A tyrosine, with its broad ring and polar hydroxyl, sits on a strand of the target, protein AF-9 homolog (Yaf9) from Schizosaccharomyces pombe. The binder is an antibody Fv. None of these designs has been made or assayed, so structures and outcomes alike are predictions.

Target: MAPNTRVSKCQISRPILVGNDAKPLTKEEKEKAPTDHTHTWRIFVEGVDGEDISKWVRKVVFKLHDTYNNPTRTIESPPFEVIETGWGEFDIMVRIFFAPEAHEKALTFYHHLKLHPYGPRMEEMKASGGLVESVQYEEIVFNEPFEYTYKLLSQNPIGDGHGLAVESEPDHPFSQQLEQDEADKLDFAIQEVKKTIEMYKQQVQSLQGQKSSTPVE

Starting design: VH: QVQLVQSGAEVKKPGASVKVSCKASGYTFTSYFMNWVRQAPGQGLEWIGVINPSGGSTWLDQKFKDRVTITVDKSTSTAYMELSSLRSEDTAVYYCARSGYVQKSGPDYFDYWGQGTLVTVSS VL: EIVLTQSPATLSLSPGERATLSCRASQSVDYSGYSYMNWFQQKPGQPPKLLIHDASNRATGVPSRFSGSGSGTDFTLTISSLEPEDFAVYFCQQYSNWPYTFGGGTKVEIK

The two are predicted to dock like this:
């Protein structure tokens, strides 16, 4: 196989969390914040169960509300987060850039920043001093990844079997090689991720690029 | 088939406001971002902003942040753009354009466009 | 904000001729081997129509005479043999960084 060759008929995934937390400013913090700000908040992208995503994520760009100074924030190392103060709820655009060697398009997510208690847990949040968390689970799917990406991700599986490579043609020479190099398991957890990716892949066709499509689970 | 049908042409005086509508059909309205783009006569295209129809949150180009409000009515699958404090340089054709999935990442293609709404601002 | 400069402003050609349209970005629109540059065609009285996405990929239904190339800051749209329906204005558009921006356009007109 040639270097920089994509692994045919292979999908591998990684879960991430995109979310925010927030709490009201204390009296001391409010004295140092802009007059109309009421909360401190943190927008983030992080791995599930403590996974270090910086091995395959190069940077994350957060596009904040236009009222913020330098509203486009580029974070090139973990933690991939922005900490700010504010008063309103708005959507934050979150663009994830992968390692250059992966030859993958960046992915864009949108997260609605939550500052105020909501939903069934509203009273619990109020009782905890107004601490709010709003976190969404996303699965990043690498469709026919480059050999570099396949090897990196296959050698660093997620604990519950998510993100393991799925090989649909086991006689492909490259796929057999990498499966033997990474691990020994032929029983990959394929059901949920593959189903979701194939559904969205078919609907988007080719306009979006398969690797930039976030497989919905 | 996807269609975006916009409201008719408007003639306004400086200082007034205009509200342009864009009715979507042929797809799940809340699943895609809706953008507004304008084109002054004989000039290029200028992105104004985008809305997530599911939650109603918006992003605007900083040039418009104090004068534009973008909204949706999910019950009628209709997006709106209101531009206030109109000036003669706001004379343009205003387009709505659909782009990528709100719940899924992908390249931002403006794949379907409305027919355009001419807004003329003259004293 | 990324500024896109298109040249020439007007290109006067006859049917059957080759058209070469240029778009220059004020900063790179590339990452990881991908160029975040699109091309649109606009005919009088019509909205823009997507032709090329990601520098070189033809959109669905776009004839093979249209091709895109380039990377970094310099991009080219080529029409190998102009057809009567190709006389229109062409815009480049970047989505590498916010806000998304368009070029000023190149009008391809009949000589």
């Amino acid at each position: 196989m040639a270097p920089n060759t994509r692994v045919s008929k292979c999908q591998i995934s990684r879960p991430i969390l995109v979310g925010n937390d927030a709490k009201p400013l204390t009296k001391e913090e409010k004295e140092k914040a802009p007059t109309d700000h009421t909360h401190t908040w943190r927008i983030f992208v992080e791995g599930v169960d403590g996974e270090d995503i910086s091995k395959w994520v190069r940077k994350v760009v957060f596009k904040l509300h236009d009222t913020y100074n330098n509203p486009t924030r580029t974070i090139e190392s973990p933690p991939f987060e922005v900490i700010e103060t504010g008063w309103g709820e708005f959507d934050i655009m979150v663009r994830i850039f992968f390692a250059p060697e992966a030859h993958e398009k960046a992915l864009t997510f949108y997260h609605h920043l939550k500052l105020h208690p909501y939903g069934p847990r509203m009273e619990e949040m109020k009782a905890s001093g107004g601490l709010v968390e709003s976190v969404q689970y996303e699965e990043i799917v690498f469709n026919e990844p480059f050999e570099y990406t396949y090897k990196l991700l296959s050698q660093n599986p997620i604990g519950d079997g998510h993100g393991l490579a799925v090989e649909s043609e086991p006689d492909h020479p490259f796929s057999q090689q990498l499966e033997q190099d990474e691990a020994d398991k032929l029983d990959f957890a394929i059901q949920e991720v593959k189903k979701t990716i194939e559904m969205y892949k078919q609907q988007v066709q080719s306009l979006q690029g398969q690797k930039s499509s976030t497989p919905v689970e | 088939q996807v269609q975006l049908v916009q409201s008719g042409a408007e003639v306004k005086k400086p200082g007034a406001s205009v509200k342009v509508s864009c009715k979507a059909s042929g797809y799940t309205f809340t699943s895609y971002f809706m953008n507004w783009v304008r084109q002054a006569p004989g000039q290029g295209l200028e992105w104004i902003g985008v809305i997530n129809p599911s939650g109603g949150s918006t992003w605007l180009d900083q040039k418009f942040k104090d004068r534009v409000t973008i909204t949706v009515d999910k019950s009628t699958s209709t997006a709106y753009m209101e531009l206030s404090s109109l000036r003669s340089e706001d004379t343009a054709v205003y387009y709505c354009a659909r782009s990528g999935y709100v719940q899924k990442s992908g390249p931002d293609y403006f794949d379907y466009w409305g027919q355009g709404t001419l807004v003329t601002v003259s004293s | 904000e990324i500024v896109l400069t298109q040249s020439p402003a007007t290109l006067s050609l006859s049917p059957g001729e080759r058209a070469t349209l240029s778009c220059r970005a004020s900063q790179s629109v590339d990452y990881s081997g991908y160029s975040y540059m699109n091309w649109f065609q606009q005919k009088p009285g019509q909205p823009p129509k997507l032709l090329i996405h990601d520098a070189s990929n033809r959109a669905t239904g776009v004839p093979s005479r249209f091709s895109g190339s380039g990377s970094g800051t310099d991009f080219t749209l080529t029409i190998s043999s102009l057809e009567p329906e190709d006389f229109a204005v062409y815009f480049c558009q970047q989505y590498s960084n916010w806000p998304y921006t368009f070029g000023g356009g190149t009008k391809v007109e009949i000589k």

Binder residues carry H: for the heavy chain or L: for the light chain, and target residues have no prefix. Numbering runs sequentially along each chain.

The first mutant, H:Ser57Arg + L:Trp98Tyr, alters CDR-H2 and CDR-L3. The starting design cannot be placed reliably on the target, so neither original residue has known partners. The modelled interaction gets weaker. The mutant has no dependable placement either, leaving the loss unexplained.

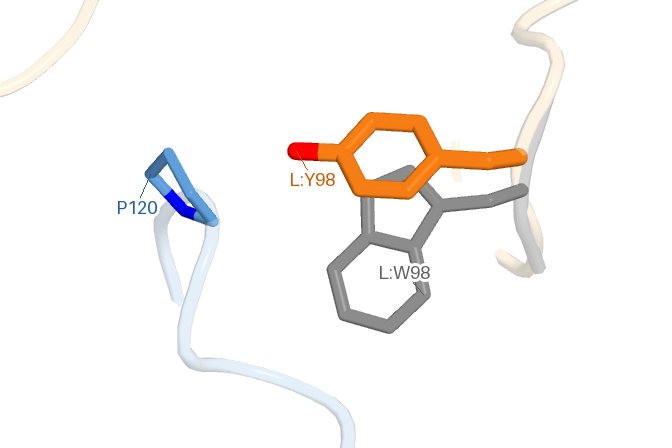
L:Trp98Tyr near Pro120, with the old binder overlaid on the new pose, the old side chain gray, the new one orange and the target blue. These views use one predicted model apiece and draw its polar contacts as dashes; the description keeps to bonds found in a majority of the models.

H:Phe33Tyr + H:Gln103Thr + H:Ser105Val adds a hydroxyl in CDR-H1 and two β-branched side chains in CDR-H3, again at positions without known partners. The result is a weaker modelled interaction, with no trustworthy contacts to show why.

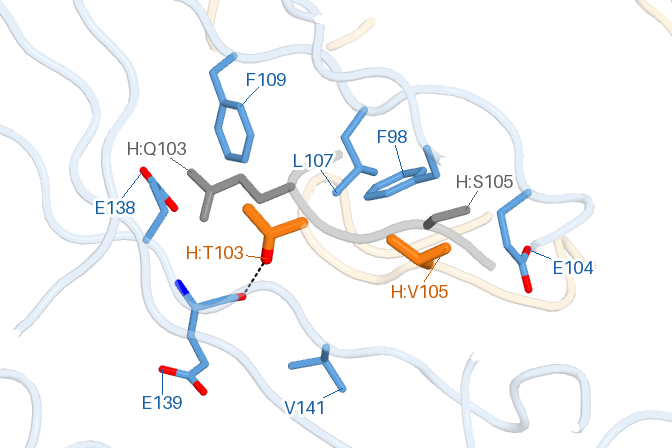
H:Ser105Val and H:Gln103Thr near Phe98, Glu104, Leu107 and Val141.

H:Phe33Tyr + H:Asn52His pairs the same tyrosine with an imidazole in CDR-H2. The modelled interaction is about as strong as before, and the placement remains uncertain.

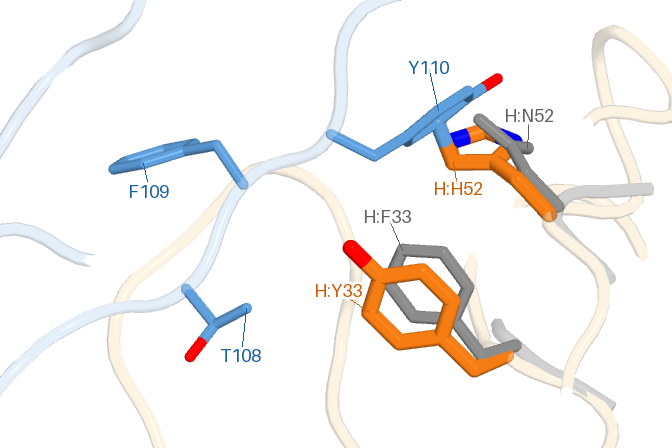
H:Phe33Tyr and H:Asn52His beside Thr108, Phe109 and Tyr110.

H:Phe33Tyr + H:Tyr109Trp instead combines it with a larger ring in CDR-H3. Predicted strength hardly moves and no clear binding mode emerges, so the starting design stays.

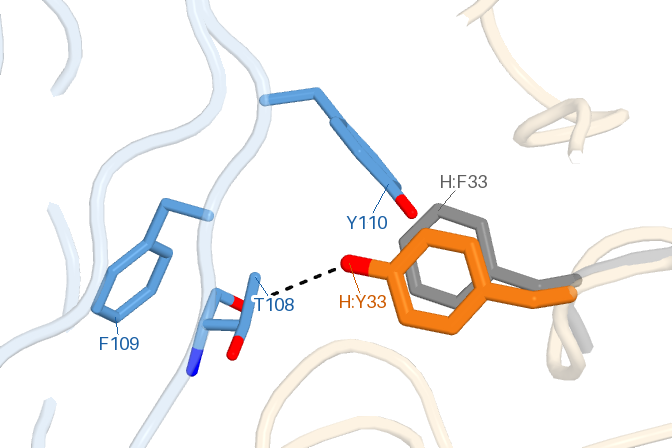
H:Phe33Tyr with Thr108, Phe109 and Tyr110.

H:Phe33Tyr + L:Gly33Asp joins the tyrosine to a carboxylate in CDR-L1, replacing a glycine whose surroundings are likewise unknown. The modelled interaction gets stronger, making this the best design so far. H:Tyr33 rests against Tyr110 and hydrogen-bonds to the backbone of Thr108, while L:Asp33 contacts His103 and hydrogen-bonds to it. Holding both a strand and a loop may be what settles the binder. The tyrosine brings no gain in its other combinations, which suggests that the aspartate or the pairing matters.

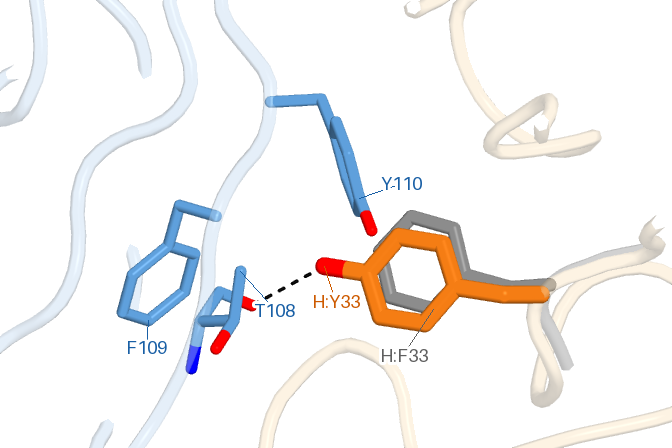
H:Phe33Tyr alongside the target strand from Thr108 to Tyr110.

On this new background, H:Asn52Tyr + L:Asp33Gly enlarges a residue with no lasting target contact and removes the carboxylate that meets His103. The modelled interaction weakens, and the placement becomes unreliable again. Losing the His103 bond is a plausible cause, although the bulky tyrosine could contribute.

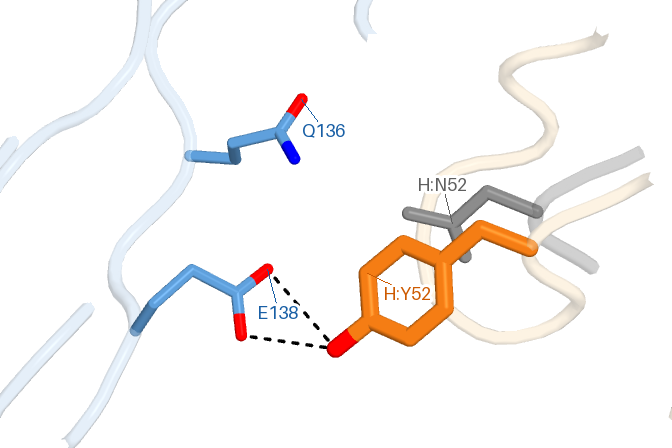
H:Asn52Tyr near Gln136 and Glu138.

L:Arg58Ser + L:Ala59Ser changes two CDR-L2 residues that do not consistently reach the target. A stronger modelled interaction results, and both mutations are carried forward. Neither serine engages the target, and hydrogen bonds from H:Ser105 to Glu104 and from the L:Trp98 backbone to Lys63 disappear. The contacts do not explain this gain.

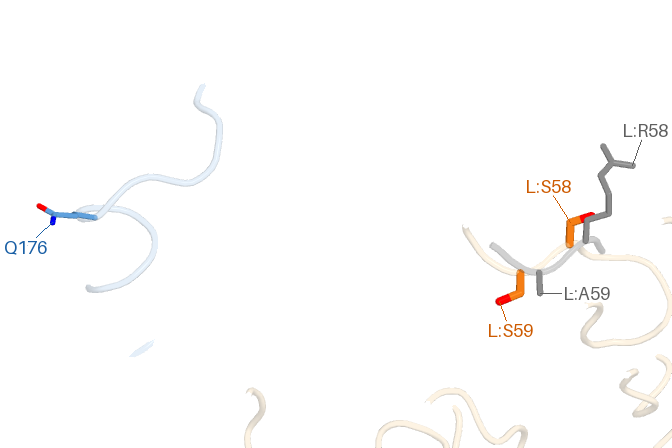
L:Arg58Ser and L:Ala59Ser with Gln176.

H:Gly55Arg + H:Gln103Ile replaces a CDR-H2 glycine that has no regular partner and a glutamine that grazes Glu139, Ile140 and Val141. The modelled interaction probably gets weaker, and the pair is not kept. Yet H:Arg55 forms a salt bridge with Glu138, and H:Ile103 meets Phe174 and Leu178 while pairing its backbone with that of Val141. Meanwhile L:Trp98 loses its packing against Tyr110, which may cost more than the new contacts supply.

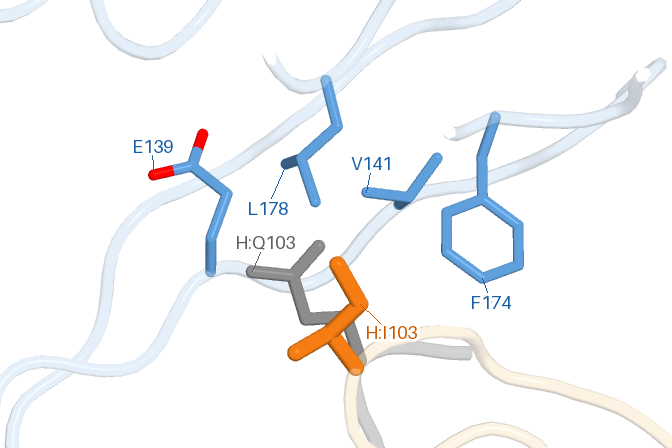
H:Gln103Ile among Glu139, Val141, Phe174 and Leu178.

H:Gly55Arg + H:Gln103Ile + H:Ser105Val repeats that pair and also replaces a serine lying lightly against Ala106 and Leu107. The modelled interaction is far weaker than in the best design so far, and no reliable placement remains. Only the valine separates this mutant from the previous one, so it appears poorly tolerated in this combination.

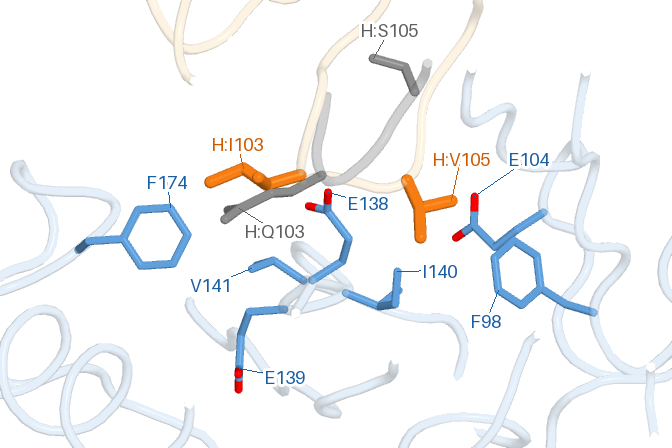
H:Ser105Val and H:Gln103Ile near Phe98, Glu104, Val141 and Phe174.

In H:Pro107Ser + L:Ser58Arg + L:Asn97Asp, the outgoing CDR-H3 proline lies against Tyr110, the serine has no stable partner, and the CDR-L3 asparagine brushes Met93 and Arg95. The modelled interaction strengthens, and this becomes the best design so far. H:Ser107 only skims Lys105, and the restored L:Arg58 stays unengaged. L:Asp97 sits at the edge of Lys63 and Arg95, and the L:Trp98 backbone regains its bond to Lys63. A negative charge should suit these basic neighbors even without a salt bridge, but the three mutations cannot be credited separately.

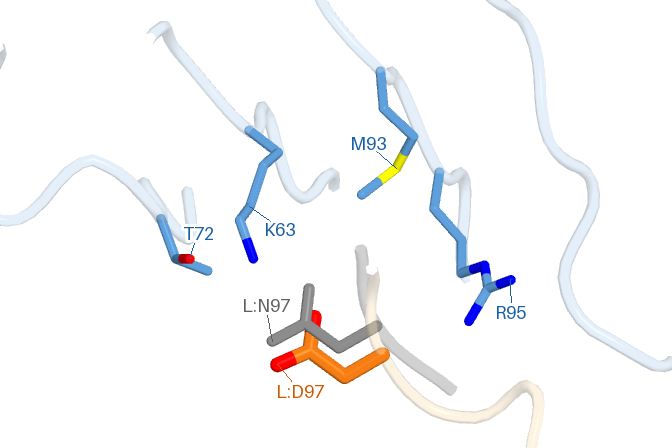
L:Asn97Asp with Lys63, Thr72, Met93 and Arg95.

H:Val102Thr + H:Ser105Val alters a CDR-H3 valine in faint contact with Leu107 and Phe109, and a serine that now hydrogen-bonds to Glu104 and leans on Leu107. The modelled interaction is essentially unchanged, and neither mutation is adopted. H:Thr102 remains peripheral, while H:Val105 nestles against Phe98, Glu104 and Phe142 and makes a backbone bond with Val141. These gains may be offset by losing the serine's hydrogen bond and the one from L:Tyr95 to Lys105.

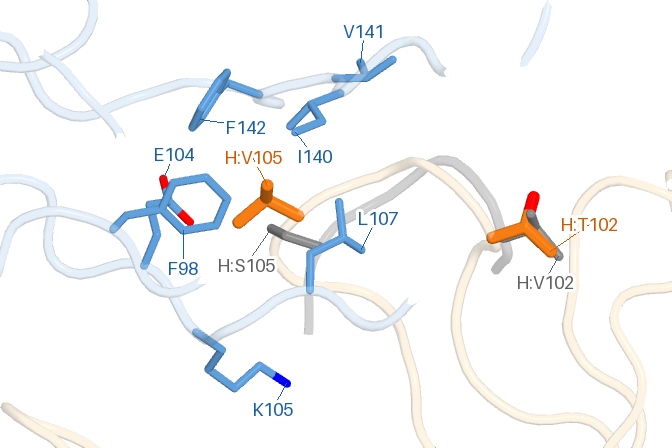
H:Ser105Val and H:Val102Thr near Phe98, Glu104, Leu107 and Phe142.

L:Ser59Ala reverts a single residue that has no persistent target contact. The modelled interaction gets slightly weaker, so the serine stays. The alanine has no partner either, but the binder shifts: H:Tyr33 reaches Glu217 at the target's C-terminus, while L:Tyr34 and L:Asp54 lose their packing with Glu104 and Lys105, respectively. The serine's small advantage therefore seems indirect.

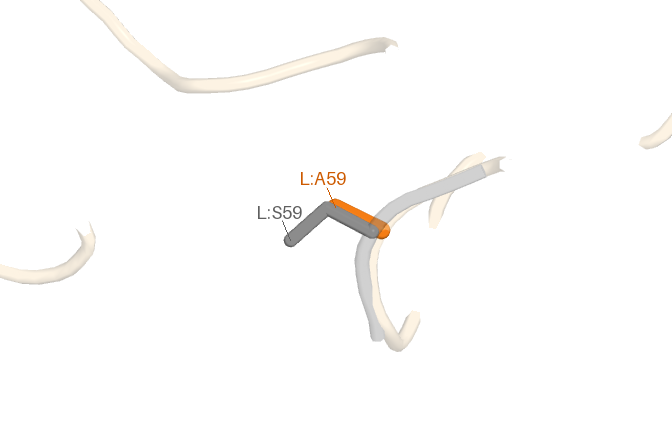
L:Ser59Ala, with no target residue near enough to draw.

H:Gln103Ile + H:Lys104Thr + L:Asp30Glu replaces a glutamine on the fringe of Glu139, Val141 and Phe174, a lysine that just reaches Leu107, and an unengaged CDR-L1 aspartate. Predicted strength stays about level, and the mutant is set aside. In a shifted pose, H:Ile103 lies against Val141, Pro173 and Phe174, and H:Thr104 fits among Phe98, Leu107 and Phe142 while bonding to Glu104. However, H:Trp59 leaves Met93 and L:Tyr31 leaves Lys59, so contacts are apparently traded without net benefit.

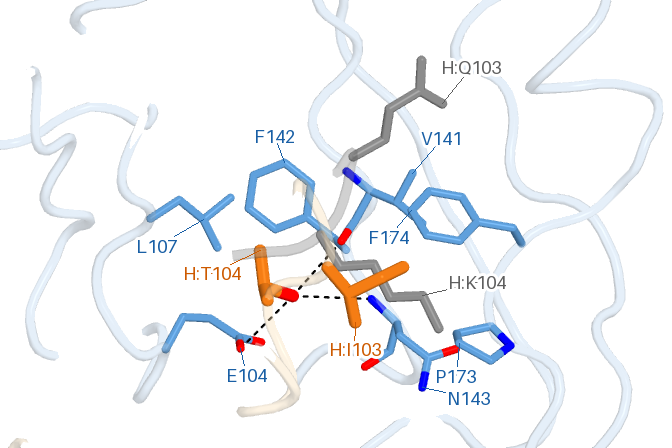
H:Lys104Thr and H:Gln103Ile near Glu104, Val141, Phe142 and Phe174.

H:Gln103Ile + H:Ser105Val puts hydrophobic side chains in place of the same loosely held glutamine and the serine bonded to Glu104. The modelled interaction becomes weaker. Both new residues make backbone bonds with Val141, and the valine again meets Phe98 and Phe142, but CDR-L1 loses packing against Lys59, Pro100 and His103. Closer contact through CDR-H3 seems to come at the light chain's expense.

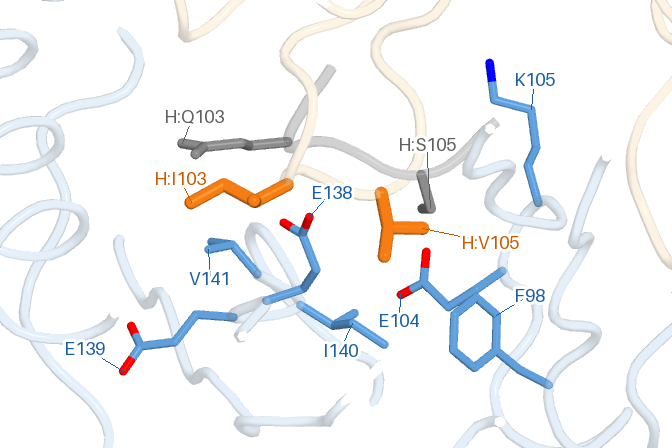
H:Ser105Val and H:Gln103Ile with Phe98, Glu104, Glu139 and Val141.

H:Ser57Gln lengthens a CDR-H2 side chain that hydrogen-bonds to Gln136 and the backbone of Tyr110. There is little change in the strength of the modelled interaction, and the serine is retained. The glutamine gives up those bonds to lie against Tyr110 and His111. The binder moves, gaining contacts with Gln176 and Gln180 but losing the bond from L:Tyr100 to Tyr110, changes that may roughly cancel.

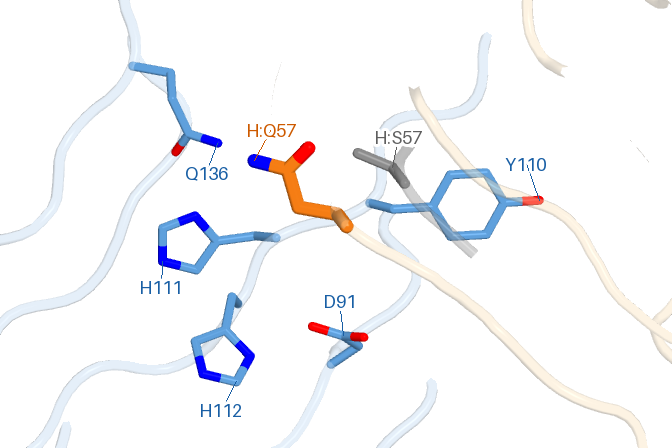
H:Ser57Gln near Asp91, Tyr110, His111 and Gln136.

The best design overall carries H:Phe33Tyr + H:Pro107Ser + L:Gly33Asp + L:Ala59Ser + L:Asn97Asp. Its modelled interaction is far stronger than that of the starting design, and its interface is predicted with moderate confidence.

Final design: VH: QVQLVQSGAEVKKPGASVKVSCKASGYTFTSYYMNWVRQAPGQGLEWIGVINPSGGSTWLDQKFKDRVTITVDKSTSTAYMELSSLRSEDTAVYYCARSGYVQKSGSDYFDYWGQGTLVTVSS VL: EIVLTQSPATLSLSPGERATLSCRASQSVDYSDYSYMNWFQQKPGQPPKLLIHDASNRSTGVPSRFSGSGSGTDFTLTISSLEPEDFAVYFCQQYSDWPYTFGGGTKVEIK

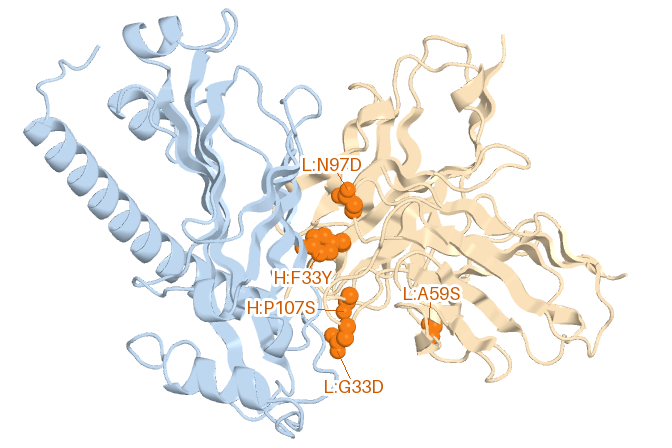
The final complex, with the target pale blue, the binder pale orange and side chains that differ from the start as orange spheres.

The predictions favor a binder that surrounds Tyr110 with aromatic side chains. H:Tyr33, H:Trp59 and L:Trp98 pack against it, the tryptophans also cover Met93, and L:Tyr100 adds a hydrogen bond. Nearby, the small hydroxyl residues H:Ser57 and H:Thr58 bond to Gln136 and Asp91, respectively.

The loop from His103 to Ala106 is best matched by polar and acidic partners: L:Asp33 for His103, H:Ser105 for Glu104 and L:Asp54 for Lys105, with L:Tyr34 lying along it. An aspartate near Lys63 and Arg95 also fits the favored design, as does L:Ser59 outside the interface. The models argue against removing the acid beside His103, or making H:103 and H:105 hydrophobic together. Extra contacts around Val141 and Phe174 bring no predicted gain when they loosen the hold on Tyr110 or draw CDR-L1 away from the target.